Designing a nanobody against a DUF3794 domain-containing protein

The site on this DUF3794 domain-containing protein from Bacilli poses a mixed chemical problem. Greasy side chains lie among threonines, acidic loop residues and exposed backbone, so a binder has to cover nonpolar surface without leaving the polar groups beside it short of partners. Every structure and binding effect described here is computed, and none has been measured.

Target sequence: MVNGTVPPTTTFAPGCPVANPQTCCQIVVEFKTQLVPPALDLGEDTIRNVNVEVVGPVIEGVCPEKVIVCGKVRKTFEYTAVLDNGMTMINTITDERPFQCVIDRDDANAGDQFEVVGSAVLCKGMPRVQNSGEHKGPNDTTVTVFWKVLEKDIIKVCIRKVIPE

Starting nanobody: QVQLVESGGGLVQAGGSLRLSCAASGFTSSIKLMGWYRQAPGKEREFVAAILWKKDIAYYADSVKGRFTISRDNAKNTVYLQMNSLKPEDTAVYYCAVFKGYYFNSESSADYWGQGTQVTVSS

Backbone model:
Amino acid sequence: MVNGTVPPTTTFAPGCPVANPQTCCQIVVEFKTQLVPPALDLGEDTIRNVNVEVVGPVIEGVCPEKVIVCGKVRKTFEYTAVLDNGMTMINTITDERPFQCVIDRDDANAGDQFEVVGSAVLCKGMPRVQNSGEHKGPNDTTVTVFWKVLEKDIIKVCIRKVIPE
Amino acid sequence: QVQLVESGGGLVQAGGSLRLSCAASGFTSSIKLMGWYRQAPGKEREFVAAILWKKDIAYYADSVKGRFTISRDNAKNTVYLQMNSLKPEDTAVYYCAVFKGYYFNSESSADYWGQGTQVTVSS
Repeated sequence: MVNGTVPPTTTFAPGCPVANPQTCCQIVVEFKTQLVPPALDLGEDTIRNVNVEVVGPVIEGVCPEKVIVCGKVRKTFEYTAVLDNGMTMINTITDERPFQCVIDRDDANAGDQFEVVGSAVLCKGMPRVQNSGEHKGPNDTTVTVFWKVLEKDIIKVCIRKVIPE
Repeated sequence: QVQLVESGGGLVQAGGSLRLSCAASGFTSSIKLMGWYRQAPGKEREFVAAILWKKDIAYYADSVKGRFTISRDNAKNTVYLQMNSLKPEDTAVYYCAVFKGYYFNSESSADYWGQGTQVTVSS
């Protein structure tokens, strides 16, 4: 790093590092969720009101030049369940998946403290229903049902170093 | 509020056909399913058929499957019930129903009803 006193039109010293940078990881988390009772085929409305959140991201470990973050992704959604007797009801499922990610940090050493400064769900994938079958439905009907749903989400977690006084 | 007007009922010989129509008006953006129920004299109202408003997925009572076809015309906010191979047992008042929810277990699941149209099948 080169610094100097210069006129207002000068170039600054060679780029100074950001003093306490924020860095992030991004990962895909996949949900393979069983639907019991099975979901009534409602086309694109079969899986509804999908909410995804990152839960409790924390620093799991700090190694030389590496920081490990862990947490959970929580997904809640609703579907129309078809019961054994053929009646339907609205069912809500909460499903969770743990995650871990590693962030490269040139300024990390054993014993250093880092903090999570934010997290986000960047992308919610389209739910894809699977494992179809025929089932007794309401009012003496026969309906198509699904026993499984797949969905992938992209999450981001950001950290920075805690600077001791 | 949704208003429903049925039409197309009448008298027909056994083995004949009729086409019922149900036009929806008012706050139609709330509709999830539309369908048909029927009530014969002295009997409870029973489910006939329903169709998703946004997609061609239909549900039929087993007693009418293969003979009746439900369809929709979203541009006209209308559903149709094509009734073929009619039997005297199909004689009833046919009611159009709207569902704002994603289930149709019983008549209490319906949010709005039409006035009904009479279908009479002579032997």

Residues are numbered sequentially along each chain, with no antibody scheme applied. In the starting model, the binder's CDR2 lies against the target's L40–G43 loop. CDR3 reaches the strand carrying M87 to I90 and the loop around P138 and N139, while framework residues F47 and D62 meet target N139 to T141. All changes are in the binder, and each design is built on and compared with the best design so far.

1. Y59N+Y103R+F104L. Binder Y59 rests on target L40 and V143 and hydrogen-bonds to the D41 backbone. Y103 covers target I90, and F104 covers P138 while its backbone bonds to N139. Should these changes be made, recognition of the target is predicted to deteriorate sharply. No reliable pose emerges. Removing three aromatic rings probably costs nonpolar contact, though the effects cannot be separated.

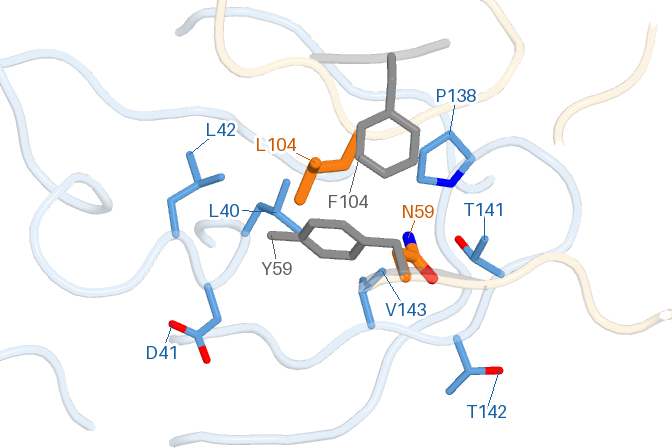
Y59N and F104L laid onto the earlier pose near target L40, D41, P138 and V143, with old side chains gray, new ones orange and target residues blue. Only one of the repeated predictions is pictured each time, with dashes for its possible hydrogen bonds; the text goes by what most predictions agree on, which may be fewer bonds.

2. L52T+I57L+N105T. In CDR2, L52 leans on target L42 and I57 only grazes D41 to G43. In CDR3, N105 lies against target M87 and T88, hydrogen-bonding to both the backbone and the side chain of T88. With these changes introduced, predicted affinity falls steeply, and the model cannot place the binder with confidence. Threonine may be too short to replace either the leucine or the asparagine.

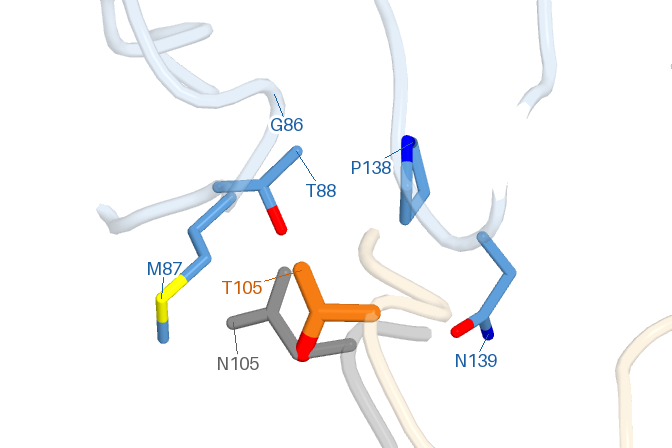
N105T beside target M87, T88 and N139.

3. L52M+I57Q+Y59F. These alter the CDR2 residues that meet target L42, brush the loop around it, and bond to the D41 backbone, respectively. This design comes out as probably looser than the best design so far, with an uncertain pose. Phenylalanine keeps the ring at 59 but lacks the hydroxyl for that bond, one plausible cost among the three changes.

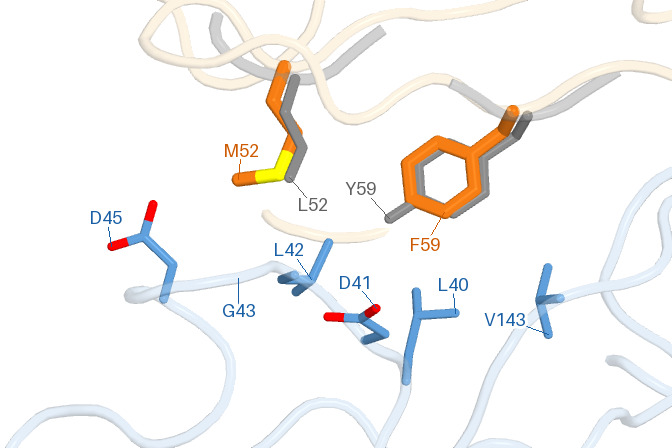
Y59F and L52M beside target L40, D41, L42 and V143.

4. L52W. Here the leucine that meets target L42 is replaced on its own. Scored against the best design so far, the variant's predicted binding is judged far worse. There is no dependable pose to inspect, but a large, rigid indole may simply not fit where two leucines meet.

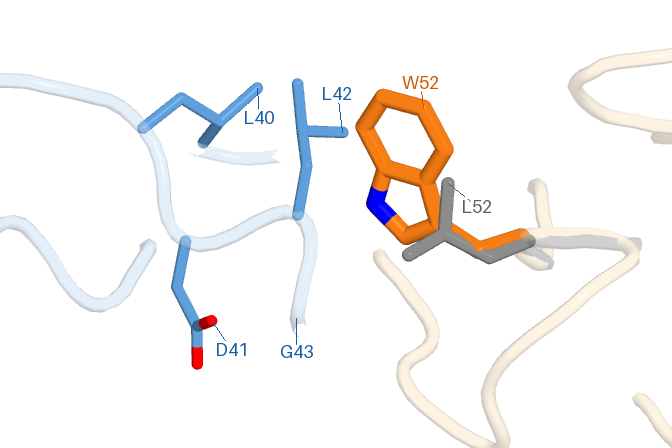
L52W laid onto the earlier pose, near target L40 to G43.

5. L52K+F104R+N105T. The original residues touch target L42, P138 and N139, and M87 and T88, in that order. The computed verdict is greatly reduced binding, without a convincing pose. Two positive charges replace side chains that covered nonpolar surface, which is likely to be costly even near acidic loops, and the amide at 105 is gone too.

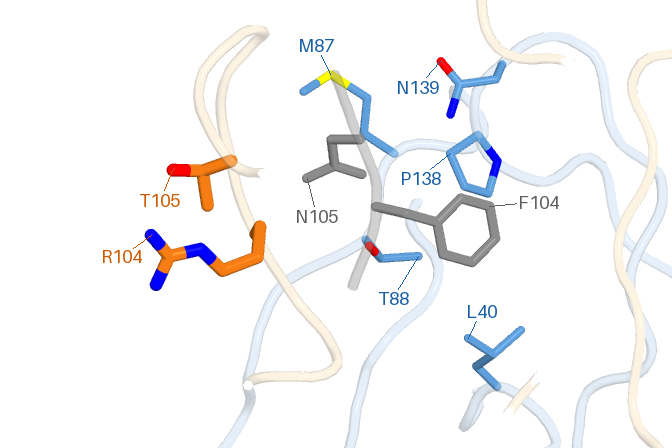
N105T and F104R laid onto the earlier pose, near target M87, T88, P138 and N139.

6. Y103F+F104W+N105S. These consecutive CDR3 residues sit on target I90, P138 and the M87–T88 pair. Introducing the changes is expected to lower binding substantially, and the binder's placement becomes uncertain. Both aromatic positions stay aromatic, so a serine too short to reproduce the bonds to T88 is a reasonable suspect, although it is not tested alone.

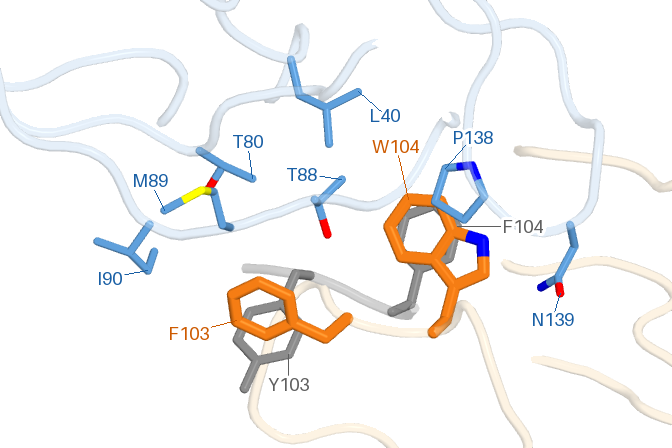
F104W and Y103F near target T88, I90, P138 and N139.

7. L52Q+Y102M+N105D. Besides the binder's contacts with target L42 and T88, this alters Y102, which spreads over target L42, D45 and R48 and bonds through its backbone to T80. Should these changes be made, recognition is predicted to deteriorate badly. No trustworthy pose results. Aspartate has asparagine's shape but cannot donate a side-chain hydrogen bond, which may matter beside the T88 backbone; the other changes could also contribute.

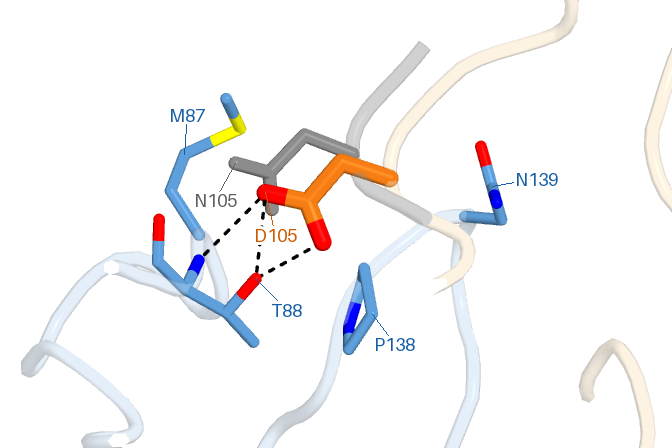
N105D beside target M87, T88 and N139.

8. Y102V. This changes only the tyrosine lying across target L42, D45 and R48. With valine introduced, predicted affinity falls, and the pose is no longer well defined. In this setting, a short branched side chain presumably gives up the ring's contacts without finding adequate replacements.

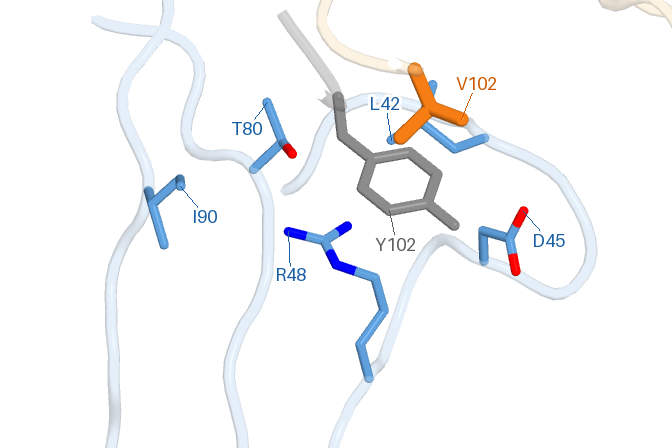
Y102V near target L42, D45, R48 and T80.

9. Y59R. The tyrosine being replaced covers target L40 and V143 and bonds to the D41 backbone. The variant is flagged as probably far looser than the best design so far, and it has no credible pose. Arginine can donate hydrogen bonds, but its flexible, charged side chain is likely a poor substitute for a ring against two aliphatic residues.

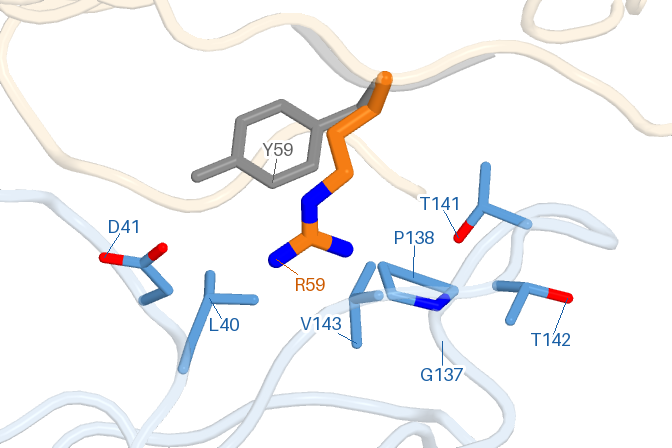
Y59R laid onto the earlier pose, near target L40, D41 and V143.

10. Y103G+F104Y+S106G. Binder Y103 and F104 cover target I90 and P138, while S106 just brushes N139. When the variant is scored, its predicted binding is judged much worse, with no settled pose. Glycine removes the side chain that covered I90, and two glycines may make CDR3 more costly to order. The hydroxyl added at 104 cannot be assessed separately.

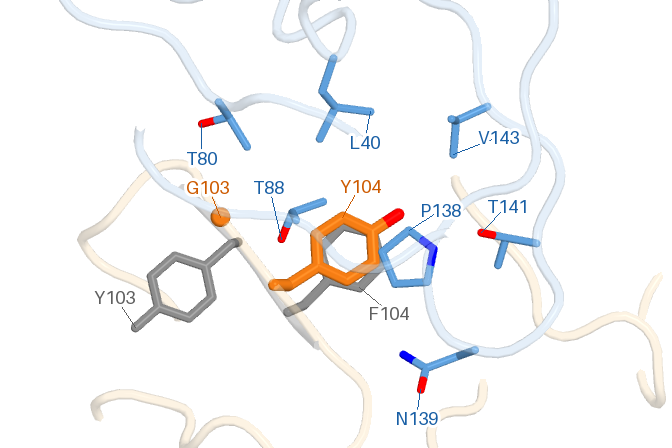
F104Y and Y103G near target T80, T88, P138 and N139.

11. A110V. This CDR3 alanine makes no lasting contact with the target. The computed verdict is improved binding, so A110V is carried forward. Valine does not engage the target either, although binder K55 now forms a salt bridge with target E44. The extra bulk might steady CDR3, but the local contacts do not explain the gain.

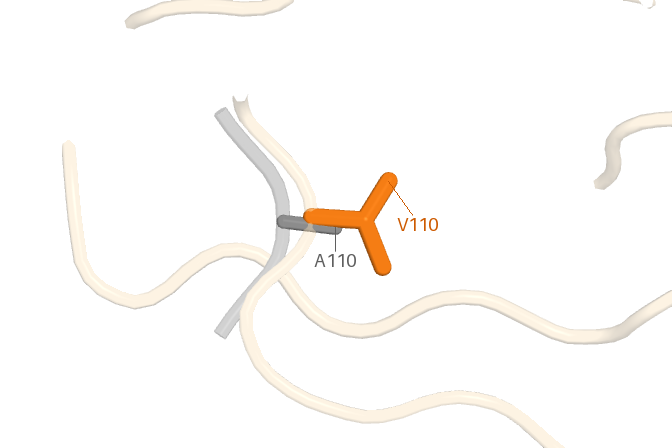
A110V, with no target residue close enough to be drawn.

12. Y102I+Y103Q+F104V. These three rings cover target L42, D45 and R48, then I90, then P138. Introducing the changes is expected to lower binding markedly, and the model finds no secure pose. Shrinking all three while making 103 polar may leave too little nonpolar contact, but no single change can be blamed.

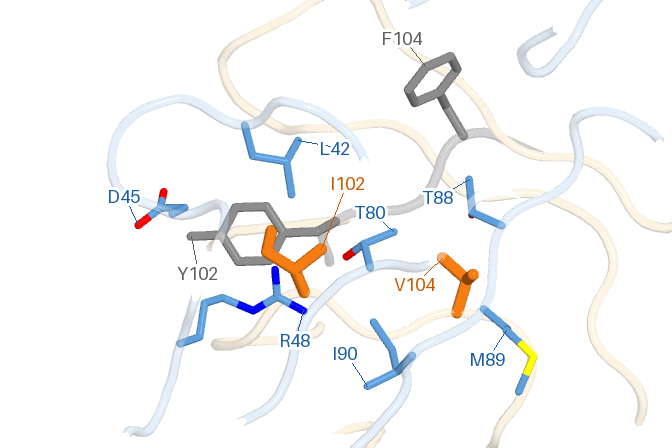
Y102I and F104V near target L42, D45, R48 and I90.

13. N105L. The asparagine lies against target M87 and makes its hydrogen bonds to T88. Should leucine take its place, recognition is predicted to deteriorate severely, leaving the pose in doubt. Leucine is similar in size but has no polar side-chain atoms, so this suggests that the amide's bonding matters. That would also fit the earlier designs with threonine, serine or aspartate here.

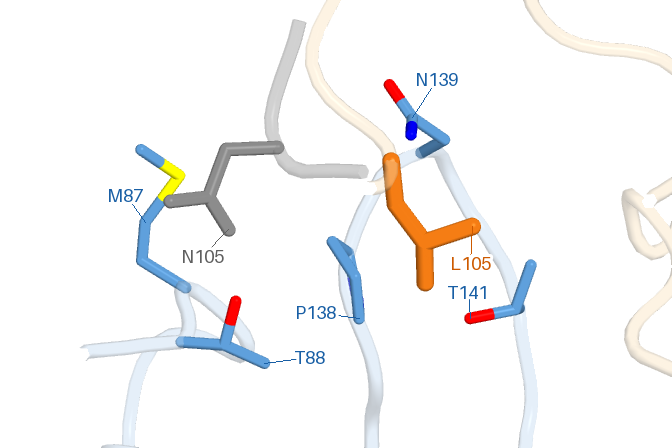
N105L laid onto the earlier pose, near target M87 and T88.

14. Y103L. The tyrosine's packing partner is target I90. With leucine introduced, predicted affinity rises, and Y103L joins A110V in the best design so far. L103 lies along target T88, M89 and I90, although binder Y102 loses its backbone bond to T80. A compact, branched hydrophobe seems to fit this strand better than the ring does.

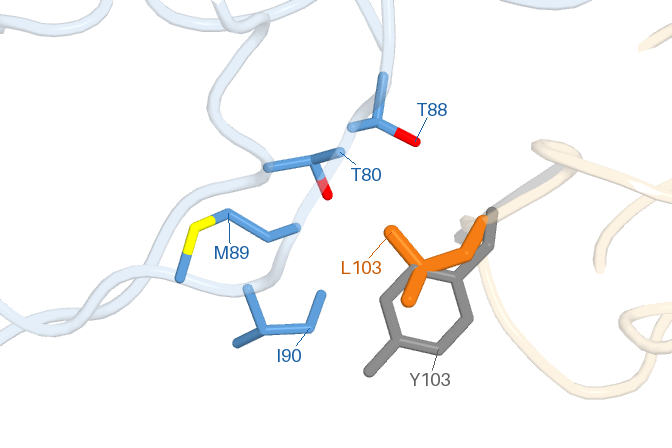
Y103L beside target T88, M89 and I90.

15. Y102E. In the current model, the tyrosine rests on target L42, D45 and R48 and hydrogen-bonds to D45. The variant comes out as probably much looser than the best design so far. Glutamate still touches L42 and R48, but loses D45 and forms no salt bridge with the arginine. A carboxylate next to a leucine and an acidic loop probably pays for desolvation and repulsion with little return.

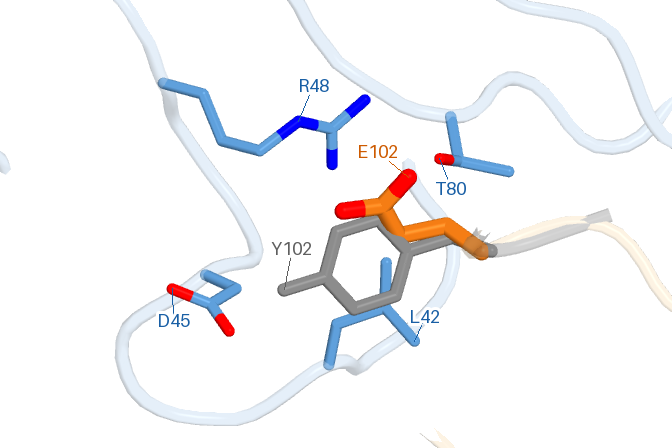
Y102E near target L42, D45 and R48.

16. T28I+Y102K+F104W. Binder T28, in CDR1, has no stable target contact; Y102 spans target L42, D45 and R48; and F104 covers P138 with its backbone bonded to N139. Once scored, the variant's predicted binding is judged far worse. I28 stays clear of the target, and K102 retains only L42. W104 keeps the old contacts and adds T141 and V143. Suspicion therefore falls on the lysine, since the opposite charge also fared badly at 102, but this remains an inference.

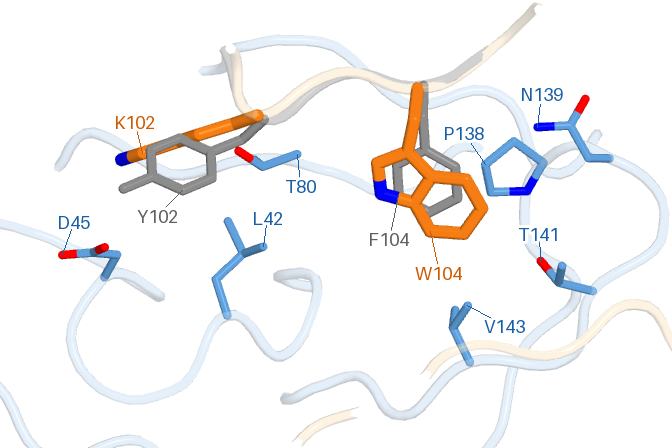
F104W and Y102K near target L42, D45, P138, T141 and V143.

17. K55G+Y102I+F104W. Binder K55 by now only skims target G43 and E44. Y102 still spans L42, D45 and R48, and F104 meets P138 and N139. The computed verdict is improved binding, and all three changes are kept. G55 makes no steady contact, I102 turns to target I90, and W104 covers P138, T141 and V143 while preserving the backbone bond to N139. Elsewhere, binder I57 settles against D41, and framework D62 and K65 bond to the T142 backbone. Broader nonpolar coverage may be responsible, but no one change earns the credit. Y102I and F104W each appeared in poorer designs, so their neighbors probably matter.

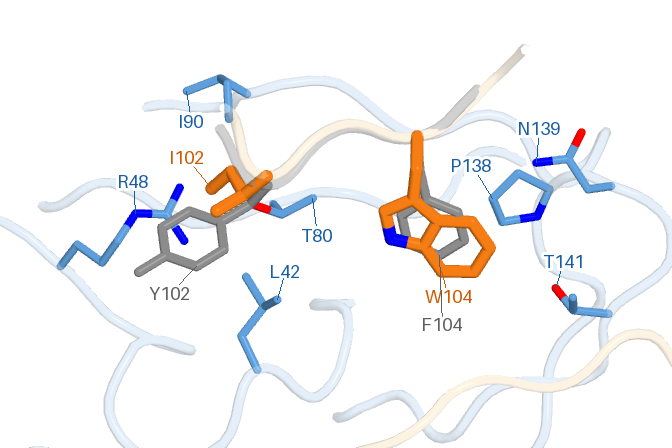
F104W and Y102I near target L42, I90, P138 and T141.

18. Y59A. The tyrosine now rests on target L40 and still bonds to the D41 backbone. Introducing alanine is expected to lower binding greatly. A59 makes no lasting contact, binder W104 picks up L40 but loses T141, and K65 loses its bond to T142. The tyrosine seems both to grip the target loop and to keep neighboring contacts in register, consistent with the poorer predictions for every replacement tried here.

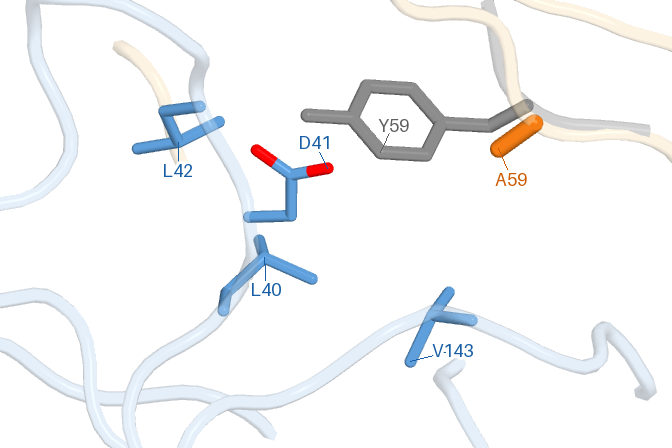
Y59A near target L40, D41 and V143.

The best design overall is design 17, which carries K55G+Y102I+Y103L+F104W+A110V. It is predicted to bind far better than the starting nanobody, although its modelled interface is only moderately confident.

Final nanobody: QVQLVESGGGLVQAGGSLRLSCAASGFTSSIKLMGWYRQAPGKEREFVAAILWKGDIAYYADSVKGRFTISRDNAKNTVYLQMNSLKPEDTAVYYCAVFKGILWNSESSVDYWGQGTQVTVSS

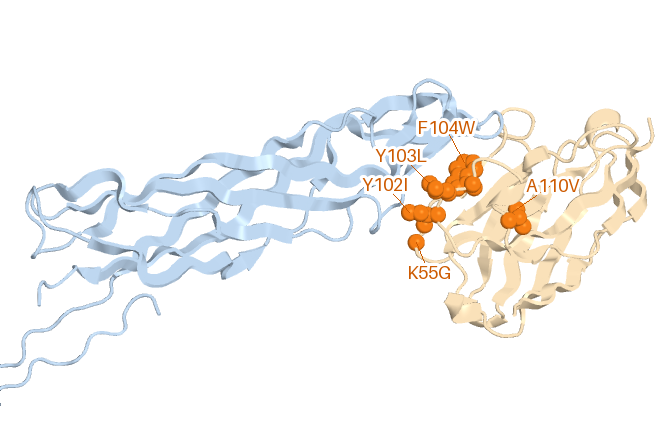
The final complex, with the target pale blue, the binder pale orange and side chains that differ from the start as orange spheres.

For this target, the predictions favor nonpolar coverage held in place by specific hydrogen bonds. On the binder, they favor tyrosine at 59, with its ring on target L40 and its hydroxyl on the D41 backbone, and asparagine at 105 to bond with T88. Leucine suits 52, against target L42, and 103, along T88 to I90. Isoleucine at 102 and tryptophan at 104 extend the coverage to I90 and to P138, T141 and V143, though they are supported only as a set with glycine at 55. Valine at 110 helps without a steady contact of its own. The final model also has framework F47, D62 and K65 against target N139 to T142, and K54 in a salt bridge with D45, none of them tested by substitution.

The predictions argue against replacing Y59 or N105, putting a bulky ring at 52, placing a charge at 102, or stripping several CDR3 side chains of their nonpolar surface at once. Despite the acidic loops, no design that added a charged side chain improved predicted binding.